The target is a Sel1 repeat protein from Piscirickettsiaceae: MLALPLQTRASSLQAGVDAFADKDYAQAFKIFKHRSLQGDAIAQFGLAKMYRQGLGMPTDFSKALKWYQKAAQQNYAVAMSHLGEMYEQGLGVQANTETARNWYRMACSNRCSDGCRHLKRLDQTIGH

The starting binder is a nanobody: EVQLVESGGGLVQAGGSLRLSCVASGITIIIQFMAWYRQPPGNERDWVATIVGGNTIYADSVKGRFTVSRDNAKNTLYLQMNSLEPEDTATYYCWDFDEDIWGQGTLVTVSS

Predicted structure:
């Protein structure tokens, strides 16, 4: 029986993470883009982060929003918190605190403590 | 500003165990996407393990011997290393994907 190494599939995503950690942003982008198109939420988050921060490319908030949203739709809670930040600050979208709060609430409900922290901060500064 | 501080390294005999800690300071976040890497003396940095969401992924060389866990109340990521071998000798680093920051490293030396 022909056995394919399971290591290859997991290593492909991990190779993107390794490249990112090594600041090899050209390789990280190549891998994350490929896997993002295949629906990998972790790769979608990585790709969005690269667009938001201009890592290996100019900053592009519109593309960052698009890819964060795809990851969030797959319940990747950290992406939800980042969407909240982008809506709060008006990065690539018109600033909207209510939309930001909704994203933070969803992140918090999905066990992202950053979402909970942001939600609490917003409730204290706006609602008193 | 987020900072990562590793600790728990040291000298240990082959077959022994160590538990490394990585404390994240400057924010009160749940550890979501972090990894352990190691750099053997004179060699390239190697991936060890990743925690993402509720899932953990291990390099083949450490699978079954190393376990990643977290304590969100302490903002601490752990690496439990059992059945240590001389080939595990390295400086161990934790890395946070979200902030793209590294700790300073903690040296583990496994003697035969």
């Amino acid at each position: 029986m022909l056995a394919l190494p399971l290591q290859t599939r997991a290593s492909s995503l991990q190779a993107g993470v390794d490249a990112f950690a090594d600041k090899d942003y050209a390789q990280a982008f190549k891998i994350f883009k490929h896997r993002s198109l295949q629906g990998d939420a972790i790769a979608q988050f990585g790709l969005a982060k690269m667009y938001r921060q201009g890592l290996g490319m100019p900053t592009d908030f519109s593309k960052a929003l698009k890819w964060y949203q795809k990851a969030a739709q797959q319940n990747y809670a950290v992406a939800m918190s980042h969407l909240g930040e982008m809506y709060e600050q008006g990065l690539g979208v018109q600033a909207n605190t209510e939309t930001a709060r909704n994203w933070y609430r969803m992140a918090c409900s999905n066990r992202c403590s950053d979402g909970c922290r942001h939600l609490k901060r917003l409730d204290q500064t706006i609602g008193h | 500003e987020v900072q990562l501080v590793e600790s728990g390294g040291g000298l240990v005999q082959a077959g022994g165990s160590l538990r490394l800690s990585c404390v994240a300071s400057g924010i009160t976040i749940i550890i979501q996407f972090m990894a352990w890497y190691r750099q053997p003396p004179g060699n390239e940095r190697d991936w060890v393990a990743t925690i993402v969401g509720g899932n953990t992924i291990y390099a083949d060389s450490v699978k079954g011997r190393f376990t990643v866990s977290r304590d969100n109340a302490k903002n601490t990521l752990y690496l439990q290393m059992n059945s240590l071998e001389p080939e595990d000798t390295a400086t161990y680093y934790c890395w946070d994907f979200d902030e793209d920051i590294w700790g300073q490293g903690t040296l583990v030396t496994v003697s035969s």

The site is largely helical. Binder F33, W95 and F97 cover a hydrophobic patch that includes target V17, F20, A21, I42 and F45. Binder T50 and Y37 hydrogen-bond to target Q14 and D18, respectively, while CDR1 reaches target S113 and D114. Numbering is sequential along each chain and follows no antibody scheme.

All structures and effects on binding are computed, and none has been tested experimentally. Each step mutates the template, meaning the best design so far.

## Step 1: D100F

Under D100F, in CDR3, interaction with the target is predicted to be disfavoured. The aspartate lies against target F20, forms a salt bridge with K23 and hydrogen-bonds to Y25. Phenylalanine can make neither polar interaction, a possible cause, although the variant cannot be placed reliably. The template is unchanged.

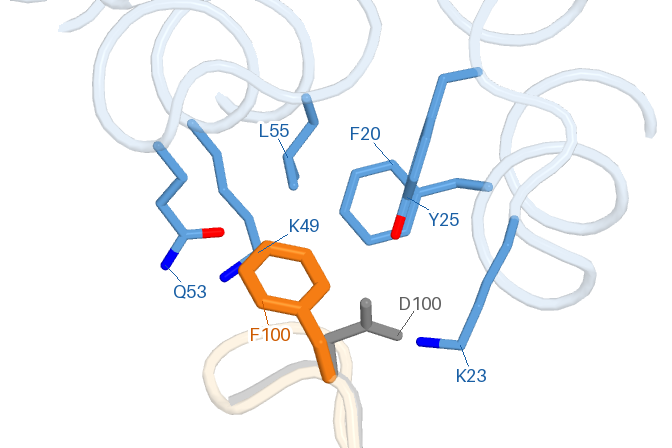
D100F laid onto the template's pose, with the old side chain gray, the new one orange and target residues, including F20, K23 and Y25, blue. Here and below, any dashes link polar atoms that lie close in one sampled model; the text goes by what most predictions agree on, which may be fewer bonds.

## Step 2: W95I and E99R

What the CDR3 mutations W95I and E99R do to predicted binding is reduce it. W95 covers target V17, F20 and A21, whereas E99 has no lasting partner. Loss of the broad indole may be responsible, but the variant's pose is uncertain and neither mutation is isolated. Both are dropped.

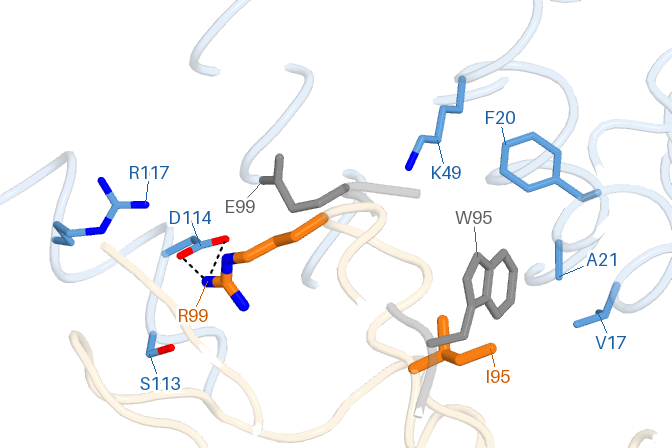
W95I and E99R, with target residues including V17, F20, A21 and D114.

## Step 3: I30A

With I30A, in CDR1, the binder is predicted to grip the target far better. Alanine gives up the isoleucine's contact with target S113, and the pose shifts. Binder I31 now meets target R111 and C112, and binder W47 reaches target D18, while binder F97 leaves target F45. Removing bulk may let the loop settle more favourably. This variant becomes the template.

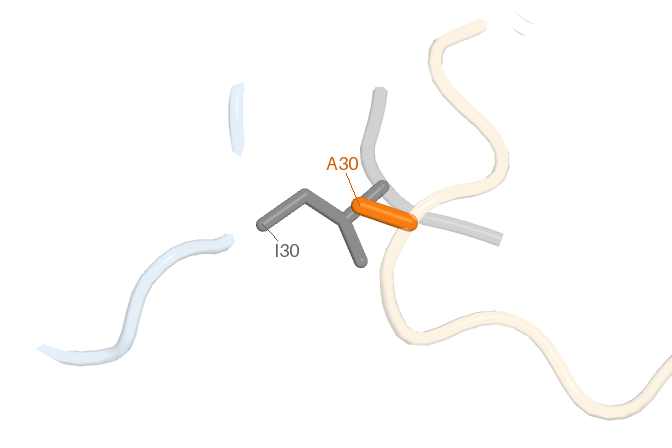
I30A, with the old binder laid onto the new pose and no target residue close enough to draw.

## Step 4: T28H and I31Y

After T28H and I31Y, both in CDR1, the modelled interface is plausibly much less stable. In the template, T28 rests against target S113, and I31 against target R111 and C112. Larger rings may not fit here, though no dependable pose emerges to confirm this. Neither is kept.

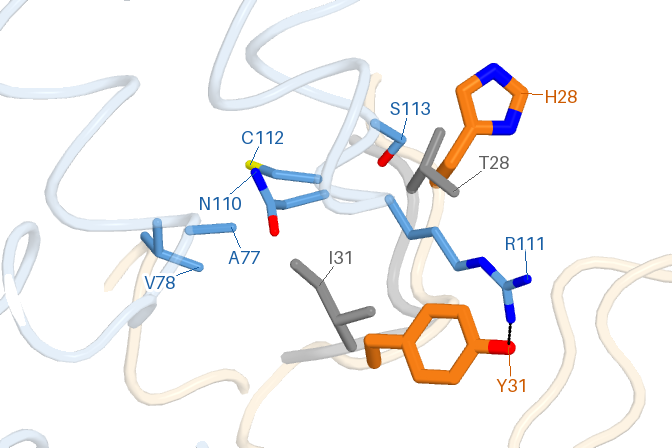
T28H and I31Y, with target residues including R111, C112 and S113.

## Step 5: T50H and D98V

Following T50H in CDR2 and D98V in CDR3, the complex shows impaired predicted binding. H50 still touches target Q14 but lacks the threonine's hydrogen bond. V98 stays against target F45 and V78 but loses Y76, a hydrogen-bond partner of the aspartate. Binder F97 also loses its backbone bond to target K49. Any of these losses could contribute, and the template stands.

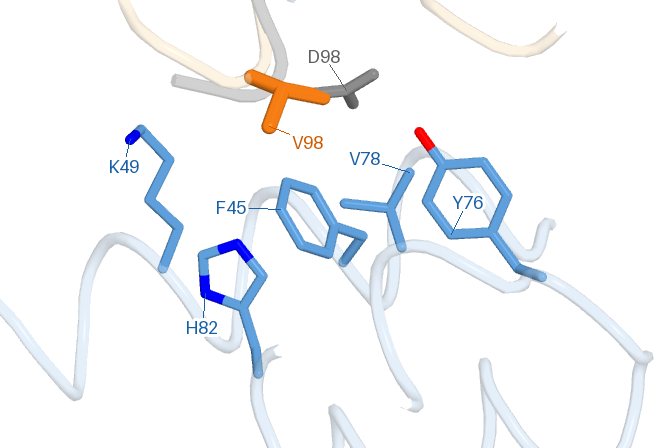
D98V, with target F45, K49, Y76, V78 and H82.

## Step 6: F33Y and I57L

The pair F33Y in CDR1 and I57L in CDR2 is computed to be probably tighter than the template. Y33 preserves the ring's contacts with target V17 and I42, adds L13 and hydrogen-bonds to Q14. Binder position 57 exchanges contact with target A10 for a glancing approach to Q14. Tyrosine seems suited to a hydrophobic patch with a polar rim, although its contribution is not isolated. Both mutations are carried forward.

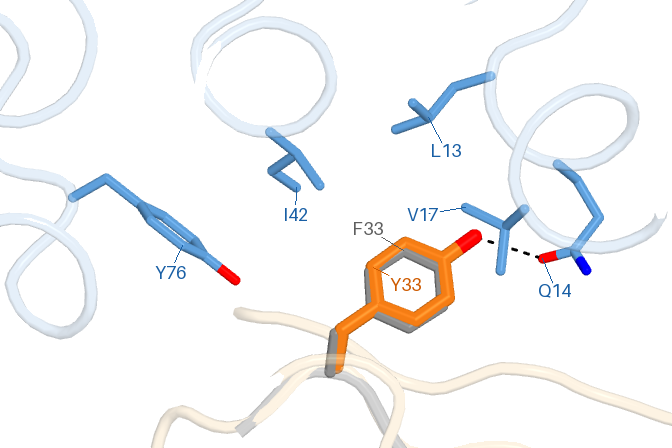
F33Y, with target L13, Q14, V17, I42 and Y76.

## Step 7: F97Y

Under F97Y, in CDR3, interaction with the target is expected to be strongly disfavoured. F97 sits among target V17, F20, F32 and K49. The variant has no trustworthy pose, but the only addition is a hydroxyl, so this largely nonpolar pocket probably lacks either room or a partner for it. F97 stays.

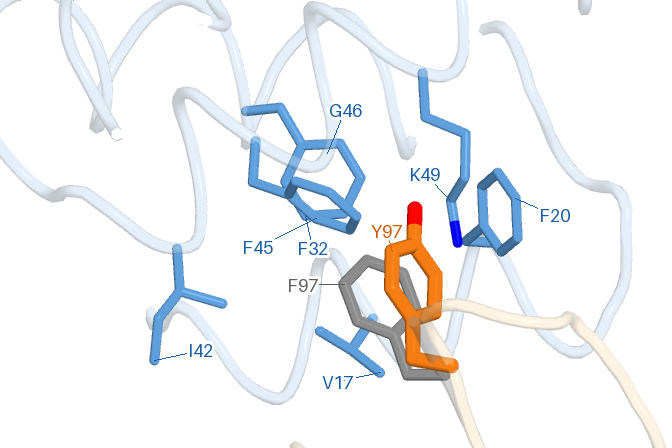
F97Y laid onto the template's pose, with target residues including V17, F20, F32 and K49.

## Step 8: G26Q and Y33I

The effect of G26Q and Y33I, both in CDR1, is a large reduction in predicted binding. Position 26 loses only a marginal contact with target D114. I33 retains target I42 but gives up L13, V17 and the hydrogen bond to Q14, suggesting that a short aliphatic group cannot span this patch. The pair is discarded.

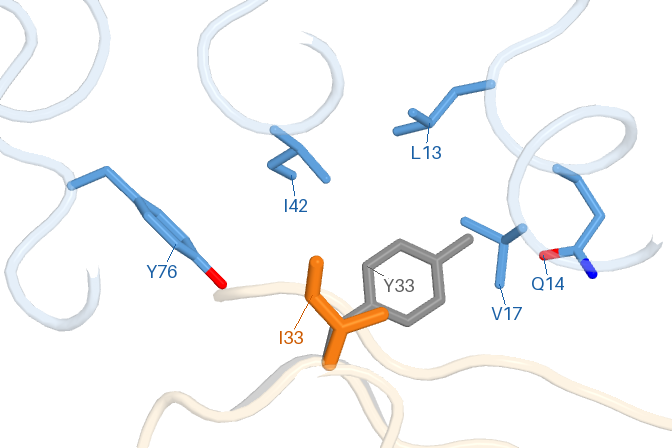
Y33I, with target L13, Q14, V17, I42 and Y76.

## Step 9: I31V and D98G

With I31V and D98G, the binder's predicted grip is about the same. V31 keeps target R111 and C112 but loses V78. G98 sheds target F45, Y76 and V78, retaining only its backbone bond to K49. New backbone hydrogen bonds, from binder G26 to target R117 and binder T28 to target D114, may compensate. The template is retained.

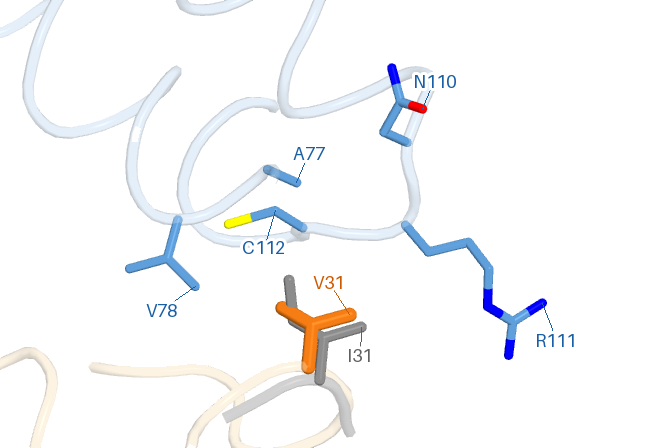
I31V, with target residues including V78, R111 and C112.

## Step 10: L57T and W95M

After L57T and W95M, the modelled interface is plausibly less stable. T57 loses a faint contact with target Q14. M95 merely grazes target V17, where tryptophan covers V17, F20 and A21, and binder Y37 also parts from target A21. As in step 2, the patch appears to need a broad, flat side chain. Neither mutation is adopted.

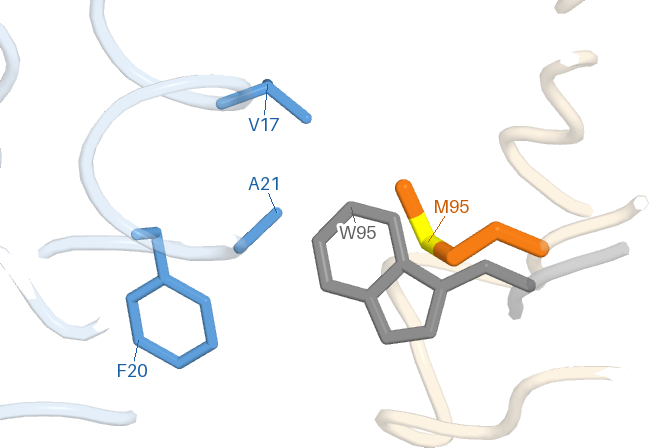
W95M, with target V17, F20 and A21.

## Step 11: I27T and T50Y

Following I27T in CDR1 and T50Y, predicted binding is severely impaired. Position 27 only trades a slight contact with target D114 for one with S113. Y50 leans on target Q14 without hydrogen-bonding to it, as histidine does in step 5. Both paired results suggest a preference for the small threonine and its bond. The template stands.

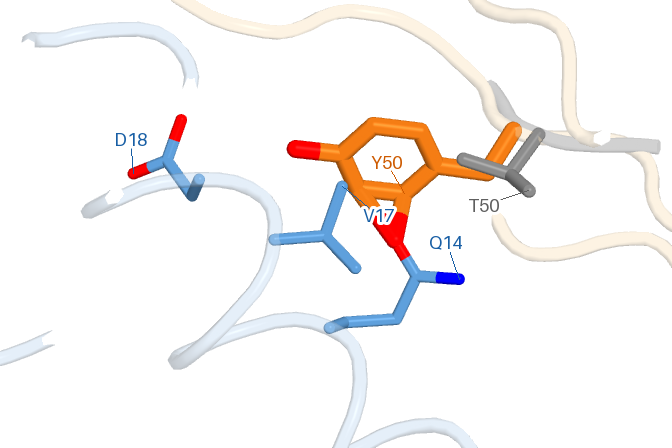
T50Y, with target Q14, V17 and D18.

## Step 12: L57T and D100I

The pair L57T and D100I is computed to be probably looser than the template. Position 57 still brushes target Q14. I100 keeps target F20 and adds K49, but binder Y37 and V52 lose target A21 and I42, respectively, and binder F97 loses its backbone bond. A nonpolar group may be a poor neighbour for the target's lysine. Both mutations are dropped.

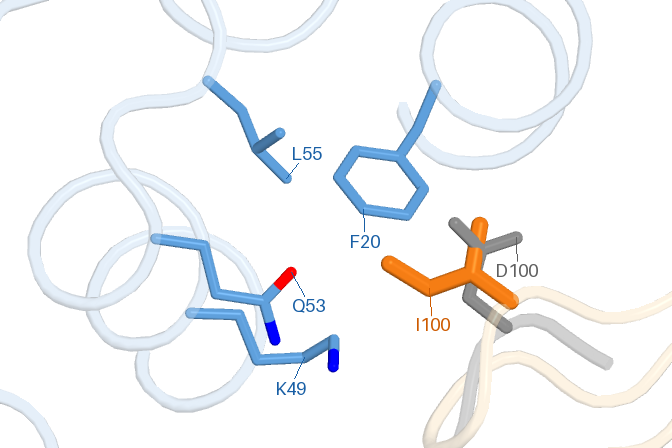
D100I, with target F20, K49, Q53 and L55.

## Step 13: N55K and D100E

Under N55K in CDR2 and D100E, interaction with the target is predicted to be essentially unaffected. Position 55 has no stable contact in either form. The longer E100 keeps target F20 and adds a salt bridge to K49 and a hydrogen bond to Q53. Lost hydrogen bonds from binder F97 to target K49 and binder D98 to target Y76 may cancel the gain. Neither is carried forward.

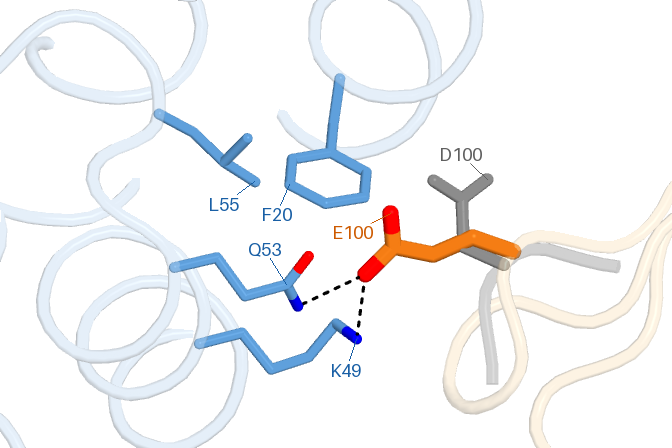
D100E, with target F20, K49, Q53 and L55.

## Step 14: I31V and D100W

What I31V and D100W do to predicted binding is reduce it sharply. In the template, I31 contacts target V78, R111 and C112, and D100 contacts target F20; the variant's placement is unresolved. Because I31V is tolerated in step 9 and an aromatic at position 100 fares poorly in step 1, tryptophan is the likelier cause. The pair is discarded.

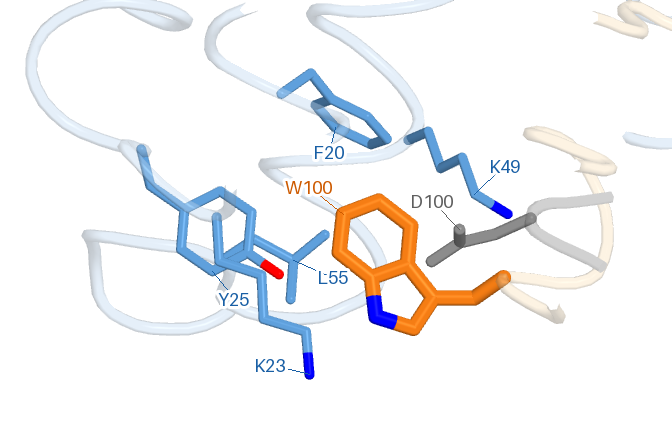
D100W, with target F20, K23, Y25, K49 and L55.

## Step 15: A30E and Q32H

With A30E and Q32H, in CDR1, the binder is expected to grip the target better. Alanine has no regular partner, whereas E30 forms a salt bridge with target R111. H32 skims target V78, as glutamine does, and also D114. The charge pair is the more evident explanation, though not separately tested. Both mutations enter the template.

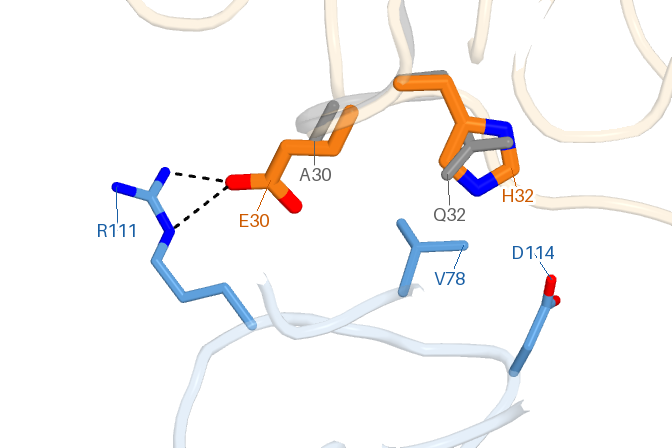
A30E and Q32H, with target V78, R111 and D114.

## Step 16: D98W

After D98W, the modelled interface is plausibly less stable. Tryptophan keeps target F45, V78 and a hydrogen bond to Y76, and adds packing against Y76 and a backbone bond to K49. However, binder I31 loses target V78 and binder F97 loses its backbone bond. The bulk may disturb its neighbours, but the contacts do not clearly explain the result. D98 stays.

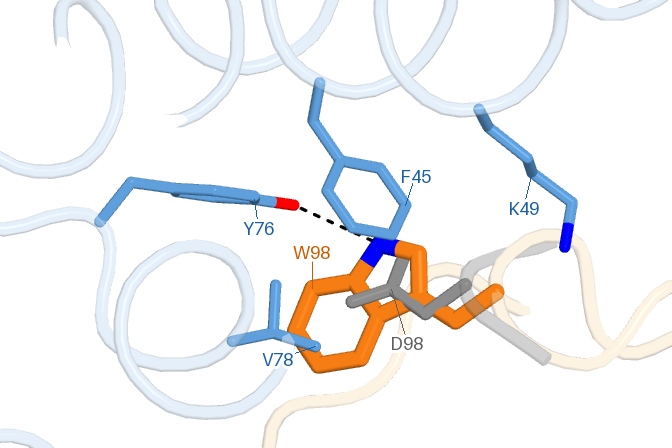
D98W, with target F45, K49, Y76 and V78.

## Final design and target preferences

The best design comes from step 15, carries I30E, Q32H, F33Y and I57L, and is predicted to bind far better than the start: EVQLVESGGGLVQAGGSLRLSCVASGITIEIHYMAWYRQPPGNERDWVATIVGGNTLYADSVKGRFTVSRDNAKNTLYLQMNSLEPEDTATYYCWDFDEDIWGQGTLVTVSS

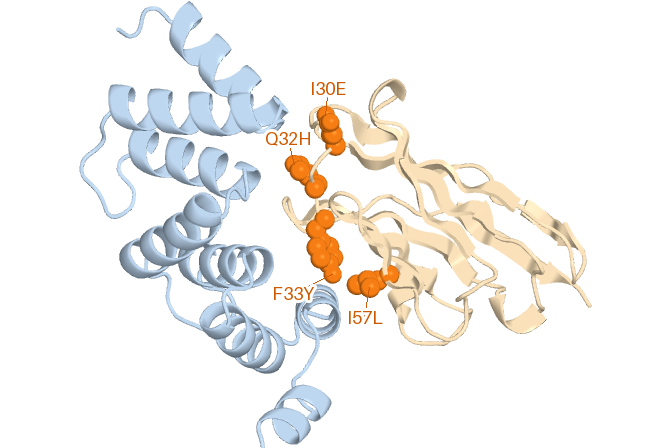
The final complex, with the target pale blue, the binder pale orange and side chains that differ from the start as orange spheres.

The predictions favour an aromatic core on the target's hydrophobic helices: binder W95 over target V17, F20 and A21, binder F97 beside target F20 and F32, and binder Y33 across target L13, V17 and I42. At the rim, they favour hydrogen bonds from binder Y33 and T50 to target Q14, and retain the one from binder Y37 to target D18. Near the target's R111 loop, they favour alanine or glutamate over isoleucine at binder position 30, and a branched aliphatic residue at 31. Binder position 100 fares best when acidic.

In the binder, the predictions argue against tyrosine at 97, tryptophan at 98 and hydrophobic residues at 100. On the evidence of paired mutations, they also disfavour rings at 31 or 50 and nonaromatic replacements at 33 or 95.